Researcher: The target is a DUF4258 domain-containing protein from an uncultured Sulfurovum species. Its site mixes charged side chains with aromatic and aliphatic ones, so a binder must cover greasy surface without stranding the charges beside it.

The target sequence is MTFIYREHAIQRMFERDIYETDVEETIKNGIIIENYFDDKPYPSFLALSVGKKPLHVVFAKNDEDNEIIVITAYYPDKKKWSEDYKTRIRK

The starting design, an 88-residue minibinder, is QTLVERVDSMNLDEMLRLGKILLPKMVKVLRASPPSAPEGPQGVVEDDPPVPFDEKIFKKNFRKMMRRVAKNPKAMKKFLKFAINFLQ

Predicted starting complex, target first:
Amino acid sequence: MTFIYREHAIQRMFERDIYETDVEETIKNGIIIENYFDDKPYPSFLALSVGKKPLHVVFAKNDEDNEIIVITAYYPDKKKWSEDYKTRIRK
Amino acid sequence: QTLVERVDSMNLDEMLRLGKILLPKMVKVLRASPPSAPEGPQGVVEDDPPVPFDEKIFKKNFRKMMRRVAKNPKAMKKFLKFAINFLQ
Repeated sequence: MTFIYREHAIQRMFERDIYETDVEETIKNGIIIENYFDDKPYPSFLALSVGKKPLHVVFAKNDEDNEIIVITAYYPDKKKWSEDYKTRIRK
Repeated sequence: QTLVERVDSMNLDEMLRLGKILLPKMVKVLRASPPSAPEGPQGVVEDDPPVPFDEKIFKKNFRKMMRRVAKNPKAMKKFLKFAINFLQ
């Protein structure tokens, strides 16, 4: 399994003080809370971290080459997400 | 032996010097590639709007990360390998 980071993701991680180890832990052991099966070139997913501080990670899976492409990461906003950070709050 | 592989044998002083070398190289790449939406159609709306690249903030956060991992050689090595892989 190979992690490939988009430039956008790297920039966001430094802007938000998000570590690559936390991103990879979230992808490996987190909870998939949304699926974007129609995304191209590969399907993508939104994962929620397990543990004290919630982290959201968007990644795509290239199953052909066994690659995970990290698209972005952020700490979810309490105003936009349910208390457990799994469900979007409509505005 | 690749630079990523060499990191595993570095001491703290070597790793700190490497971080100082990597930082301006990362800035150069990011300056040349202004922020844009993620590639491909993505259904995710980020909580915050995209921010234009700010070199000063990036440098500050990179140096902050270096200080955070300085007392943990395993974390420092992971961070340096992350930066090297970004530049490849």

Modeller: All structures and outcomes here are model predictions, not experimental results. The binder's fourth and fifth helices start out against target F14 and its neighbours, while its third helix reaches the target's strands. Each step applies changes to the running best and is compared with it.

Researcher: What happens with binder changes F53Y, F62H, K64I and F86I together?

Modeller: The modelled interface deteriorates sharply, and no reliable pose emerges. Originally, F53 rests on target Q11, F62 on target F14, and F86 on target E7 and I10, while K64 forms a salt bridge with target D17. Isoleucine cannot keep that bridge, and histidine makes an aromatic contact more polar, but the blame cannot be divided.

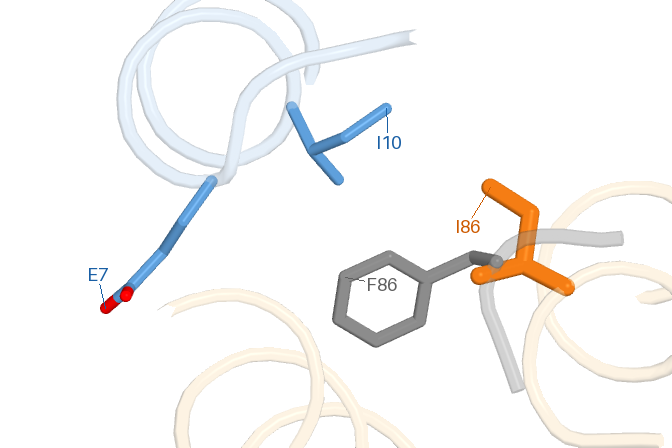
F86I beside target E7 and I10, with the old side chain gray, the new one orange and target residues blue. Throughout, dashed lines are the polar contacts of just the one model drawn; the description keeps to bonds found in a majority of the models.

Researcher: And L30V, D48S, K64R and K78F?

Modeller: The modelled interface deteriorates, with no dependable placement of the binder. L30 only grazes target E7, and D48 target R16 and K80, whereas K78 lies against target T21. Arginine could in principle preserve the salt bridge to target D17, but this combination cannot show whether it does.

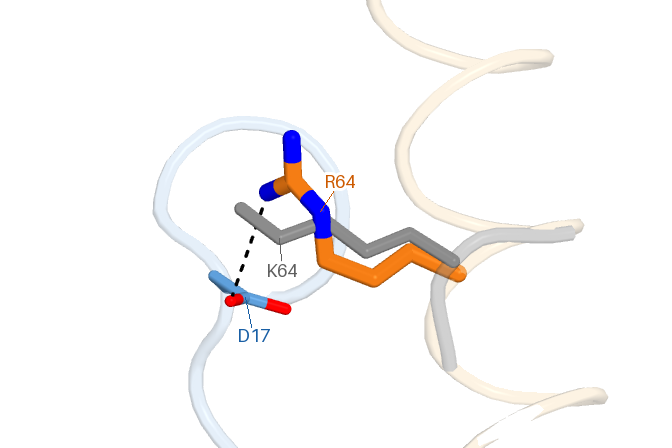
K64R near target D17.

Researcher: Next come V44W and D47L in the third helix, with P52L and F53Y in the following loop.

Modeller: Here the modelled interface deteriorates, and the pose is uncertain. V44 originally sits against target Y36 and V58, where tryptophan may be too large. Leucine cannot make D47's side-chain hydrogen bonds, such as that to target W81. The loop changes, both near target Q11, could also contribute.

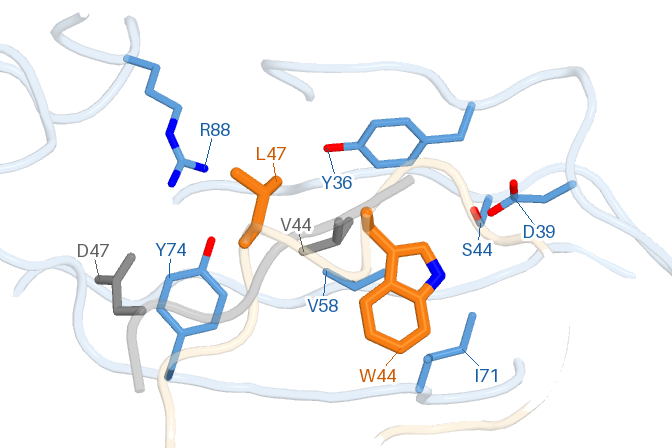
V44W and D47L with target Y36, D39, S44, V58, I71, Y74 and R88.

Researcher: What does K78R do in the fifth helix?

Modeller: It leaves the modelled interface about the same, so lysine stays. Arginine keeps the contact with target T21 and also reaches target E20. Both side chains are long and positive, which may make them interchangeable beside this acidic residue.

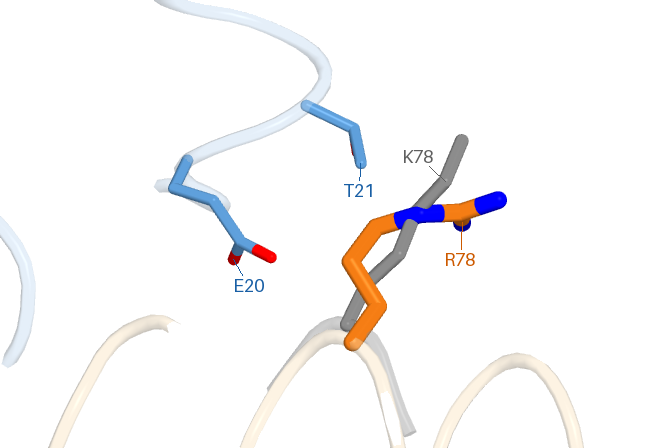
K78R beside target E20 and T21.

Researcher: What about F86Q, further along that helix?

Modeller: The modelled interface holds level, and the change is not kept. Glutamine still touches target I10 but leaves E7. Elsewhere, binder D48 gains a salt bridge to target R12 while binder E46 loses one to target R16. An aromatic ring seems dispensable here.

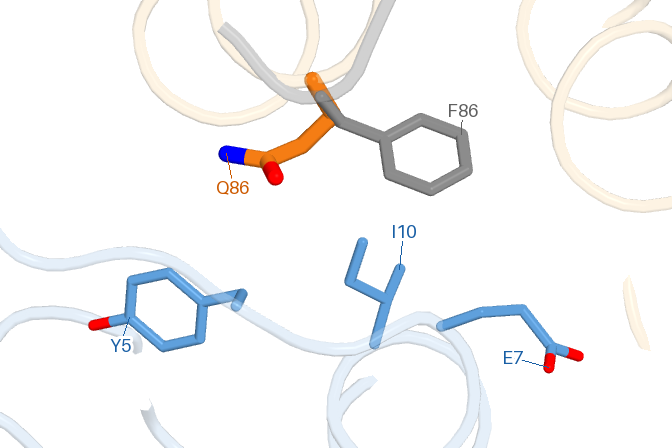
F86Q with target Y5, E7 and I10.

Researcher: Suppose F86Q comes with P35I, G40S and F62M.

Modeller: Then the modelled interface deteriorates, and no pose is trustworthy. P35 has no consistent target contact and G40 merely brushes target K40, though replacing proline and glycine can reshape a loop. F62M removes a ring from beside target F14. Since F86Q alone is tolerated, suspicion falls on its companions or the combination.

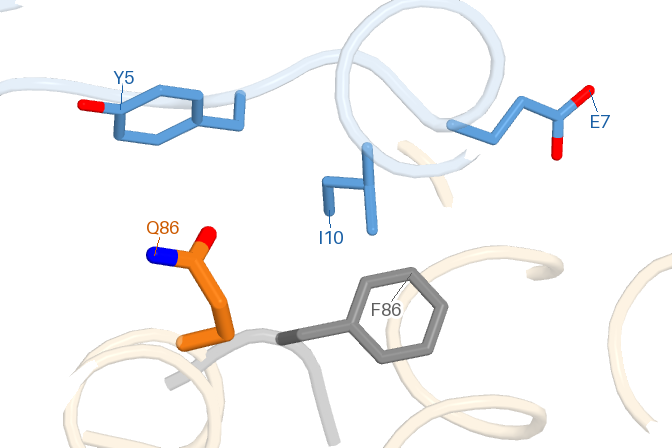
F86Q, as part of this combination, with target Y5, E7 and I10.

Researcher: How does E46Q fare in the third helix?

Modeller: The modelled interface is essentially unchanged, so the starting design remains the running best. E46 forms salt bridges with target R12 and R16 and hydrogen bonds with H8 and T72. Glutamine gives these up for a backbone hydrogen bond to target K80. Binder D48, however, moves onto target H8 and R12, and binder D47 pairs with target R88, so neighbouring acids may compensate.

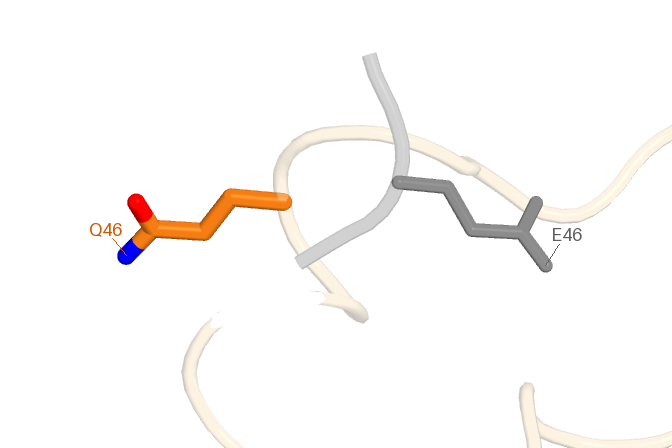
E46Q, with the old binder laid onto the new pose and no target residue close enough to draw.

Researcher: What follows from E39A, F53I, M65Q and F82M?

Modeller: The modelled interface improves greatly, and all of them enter the running best. M65, in the fourth helix, simply lies on target Y19. Glutamine keeps that contact, touches target F14, and hydrogen-bonds to target D17 and the backbone of I18, as an amide can and methionine cannot. In the fifth helix, flexible M82 keeps the ring's contacts with target Y5, I10, F14 and E20 and adds M13.

In the loops, A39 abandons the salt bridge to target R6, and I53 loses steady contact with target Q11, which binder L30 and F86 now touch. Q65 and M82 are plausible contributors, but no change is isolated.

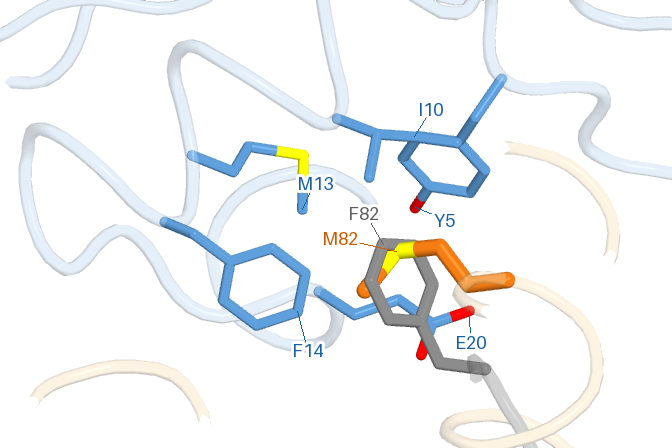
F82M among target Y5, I10, M13, F14 and E20.

Researcher: Now Q42Y, G43S and V44Y in the third helix, plus N61I in the fourth?

Modeller: The modelled interface deteriorates badly. Yet contacts spread: Y42 reaches target D39, S44, A60 and I71, S43 hydrogen-bonds to target D39, and Y44 extends from target V58 to Y36, T72 and Y74. Meanwhile, I61 stays on target F14 and D17 but loses asparagine's hydrogen bond to the F14 backbone. That loss, or bulk displacing the third helix, might outweigh the added contact.

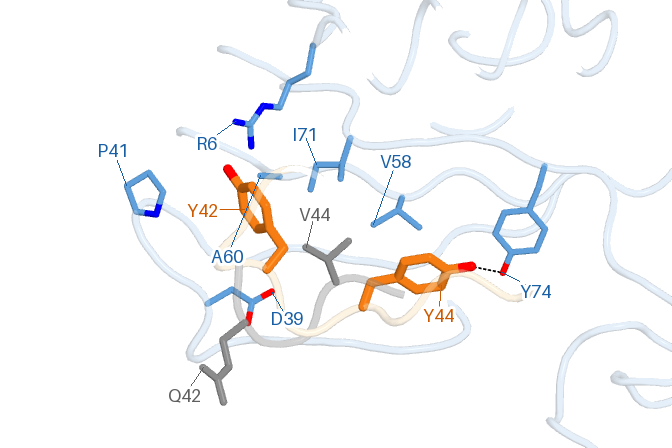
Q42Y and V44Y, with the old binder laid onto the new pose, near target R6, D39, P41, V58, A60, I71 and Y74.

Researcher: What does F58W do in the binder's fourth helix?

Modeller: It makes no real difference to the modelled interface, and phenylalanine stays. Tryptophan keeps the contact with target F14, touches E15 and hydrogen-bonds to the backbone of target Q11, while binder M26 loses touch with target F14. Either aromatic seems to fit.

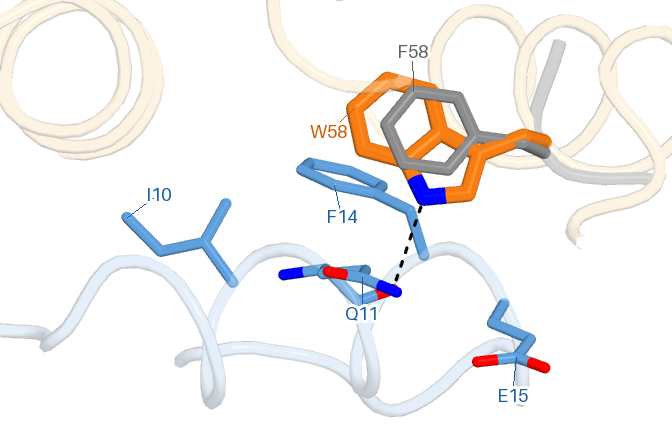
F58W with target I10, Q11, F14 and E15.

Researcher: And V45F, in the third helix?

Modeller: The modelled interface stays about where it is, so this is not carried forward. Valine touches target R88, whereas phenylalanine finds no lasting partner. Binder D47 gains a salt bridge to that arginine, and binder D48 a hydrogen bond to target H8, perhaps offsetting the loss.

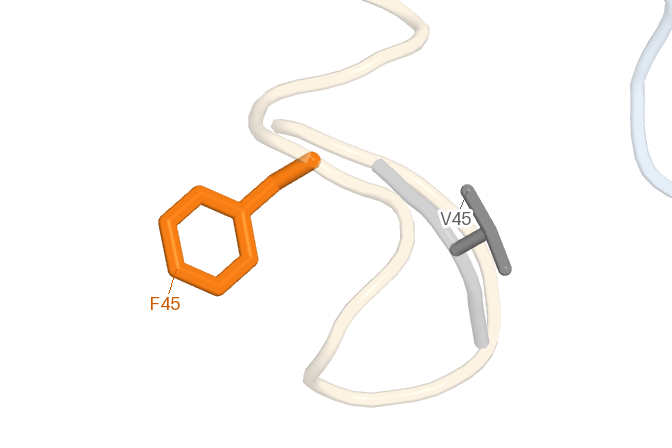
V45F, with the old binder laid onto the new pose and no target residue within drawing range.

Researcher: R68E reverses a charge in the fourth helix. What is the result?

Modeller: The modelled interface improves, and E68 joins the running best. Both side chains lie against target Y19. Elsewhere, binder S33 regains a hydrogen bond to target E7, while binder M26 leaves target F14 and binder F86 leaves target Q11. These contacts do not explain the gain well, since glutamate forms no new salt bridge with the target.

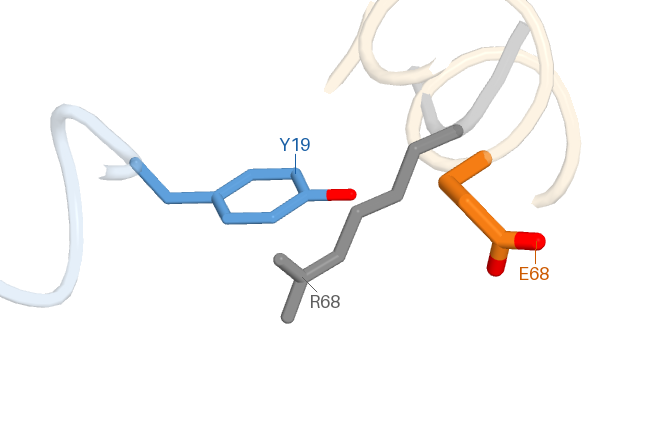
R68E beside target Y19.

Researcher: What about F58P in the same helix?

Modeller: The modelled interface deteriorates severely, leaving no credible pose. In the running best, F58 covers target I10, Q11 and F14. Proline removes the ring and the backbone NH that a helix uses for hydrogen bonding. Because tryptophan is tolerated, lost aromatic surface, a distorted helix, or both could be responsible.

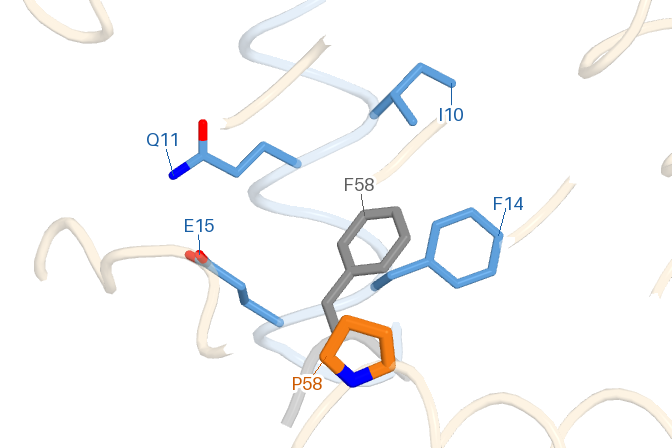
F58P, laid onto the earlier design's pose, with target I10, Q11, F14 and E15.

Researcher: And its neighbour, I57W?

Modeller: Again the modelled interface deteriorates steeply, and the binder cannot be placed with confidence. Isoleucine rests against target E15. The much larger indole may not fit there, although without a pose that remains an inference.

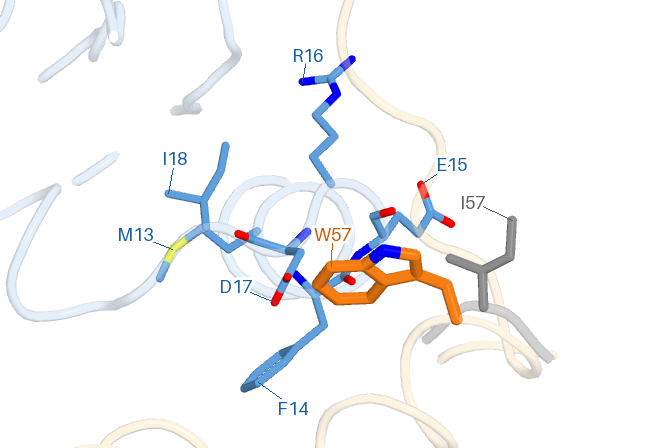
I57W, laid onto the earlier design's pose, with target M13, F14, E15, R16, D17 and I18.

Researcher: How does F62I behave, also in the fourth helix?

Modeller: The modelled interface deteriorates by a wide margin. Isoleucine still touches target F14, but the surroundings shift. Binder I57 loses target E15, binder F58 moves from target Q11 to E15, and binder K78 leaves target E20. The phenyl ring may hold these helices in register, which would also fit the poorer combinations containing histidine or methionine here.

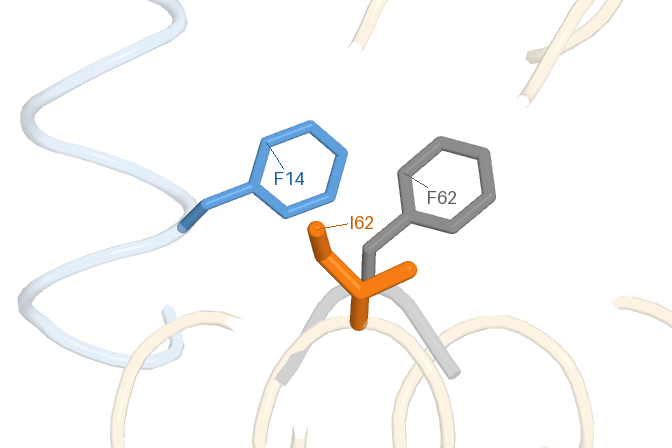
F62I beside target F14.

Researcher: What happens with V44A in the third helix?

Modeller: The modelled interface improves, and alanine is kept. It retains valine's contact with target V58, while binder D47 gains a salt bridge to target R88. A smaller side chain may let the helix settle better. That agrees with the poorer tryptophan and tyrosine variants, though both carry other changes.

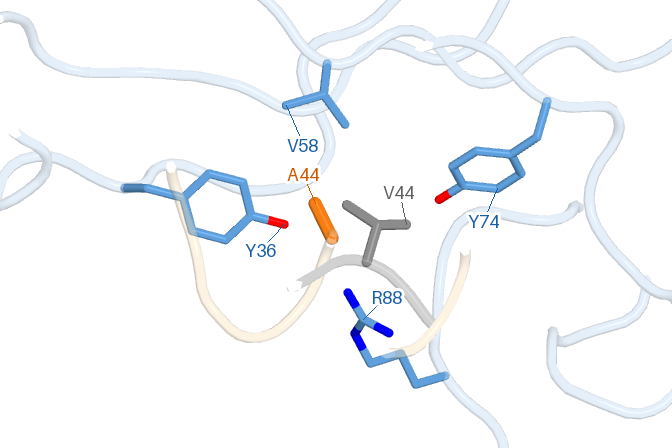
V44A with target Y36, V58, Y74 and R88.

Researcher: Where does that leave the design?

Modeller: The overall best carries E39A, V44A, F53I, M65Q, R68E and F82M. Its modelled interface improves greatly on the start and is predicted with confidence.

Its sequence is QTLVERVDSMNLDEMLRLGKILLPKMVKVLRASPPSAPAGPQGAVEDDPPVPIDEKIFKKNFRKQMREVAKNPKAMKKFLKMAINFLQ

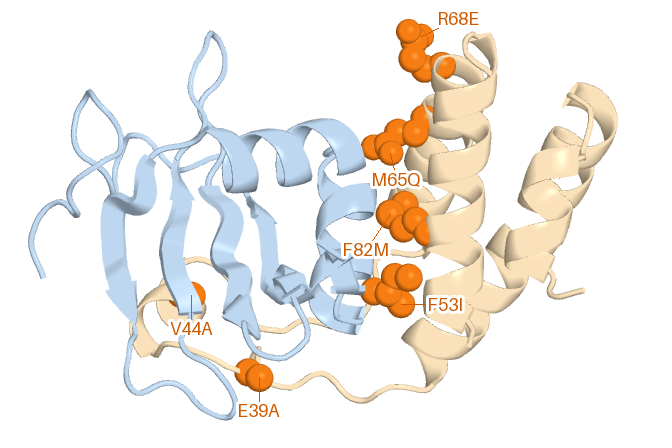
The final complex, with the target pale blue, the binder pale orange and side chains that differ from the start as orange spheres.

Researcher: So what does this target want from a binder?

Modeller: The predictions favor a hydrophobic cluster around target F14, made of binder F58, F62, F79 and M82. Position 58 accepts phenylalanine or tryptophan, while 62 does best with phenylalanine among the residues tried.

Around it they favor polar partners. Binder N61 and Q65 hydrogen-bond to the target backbone, K64 pairs with target D17, and K78 with target E20 and E24. Binder acids meet the target's arginines, D48 facing R12 and R16, and D47 facing R88. These contacts mark the final model, though their separate contributions are not established. Alanine is preferred at binder 44, against target V58, and glutamate over arginine at binder 68.

The predictions argue against proline at binder 58, tryptophan at 57 and isoleucine at 62 and, less certainly, against bulky aromatics at 44, even when they touch more of the target.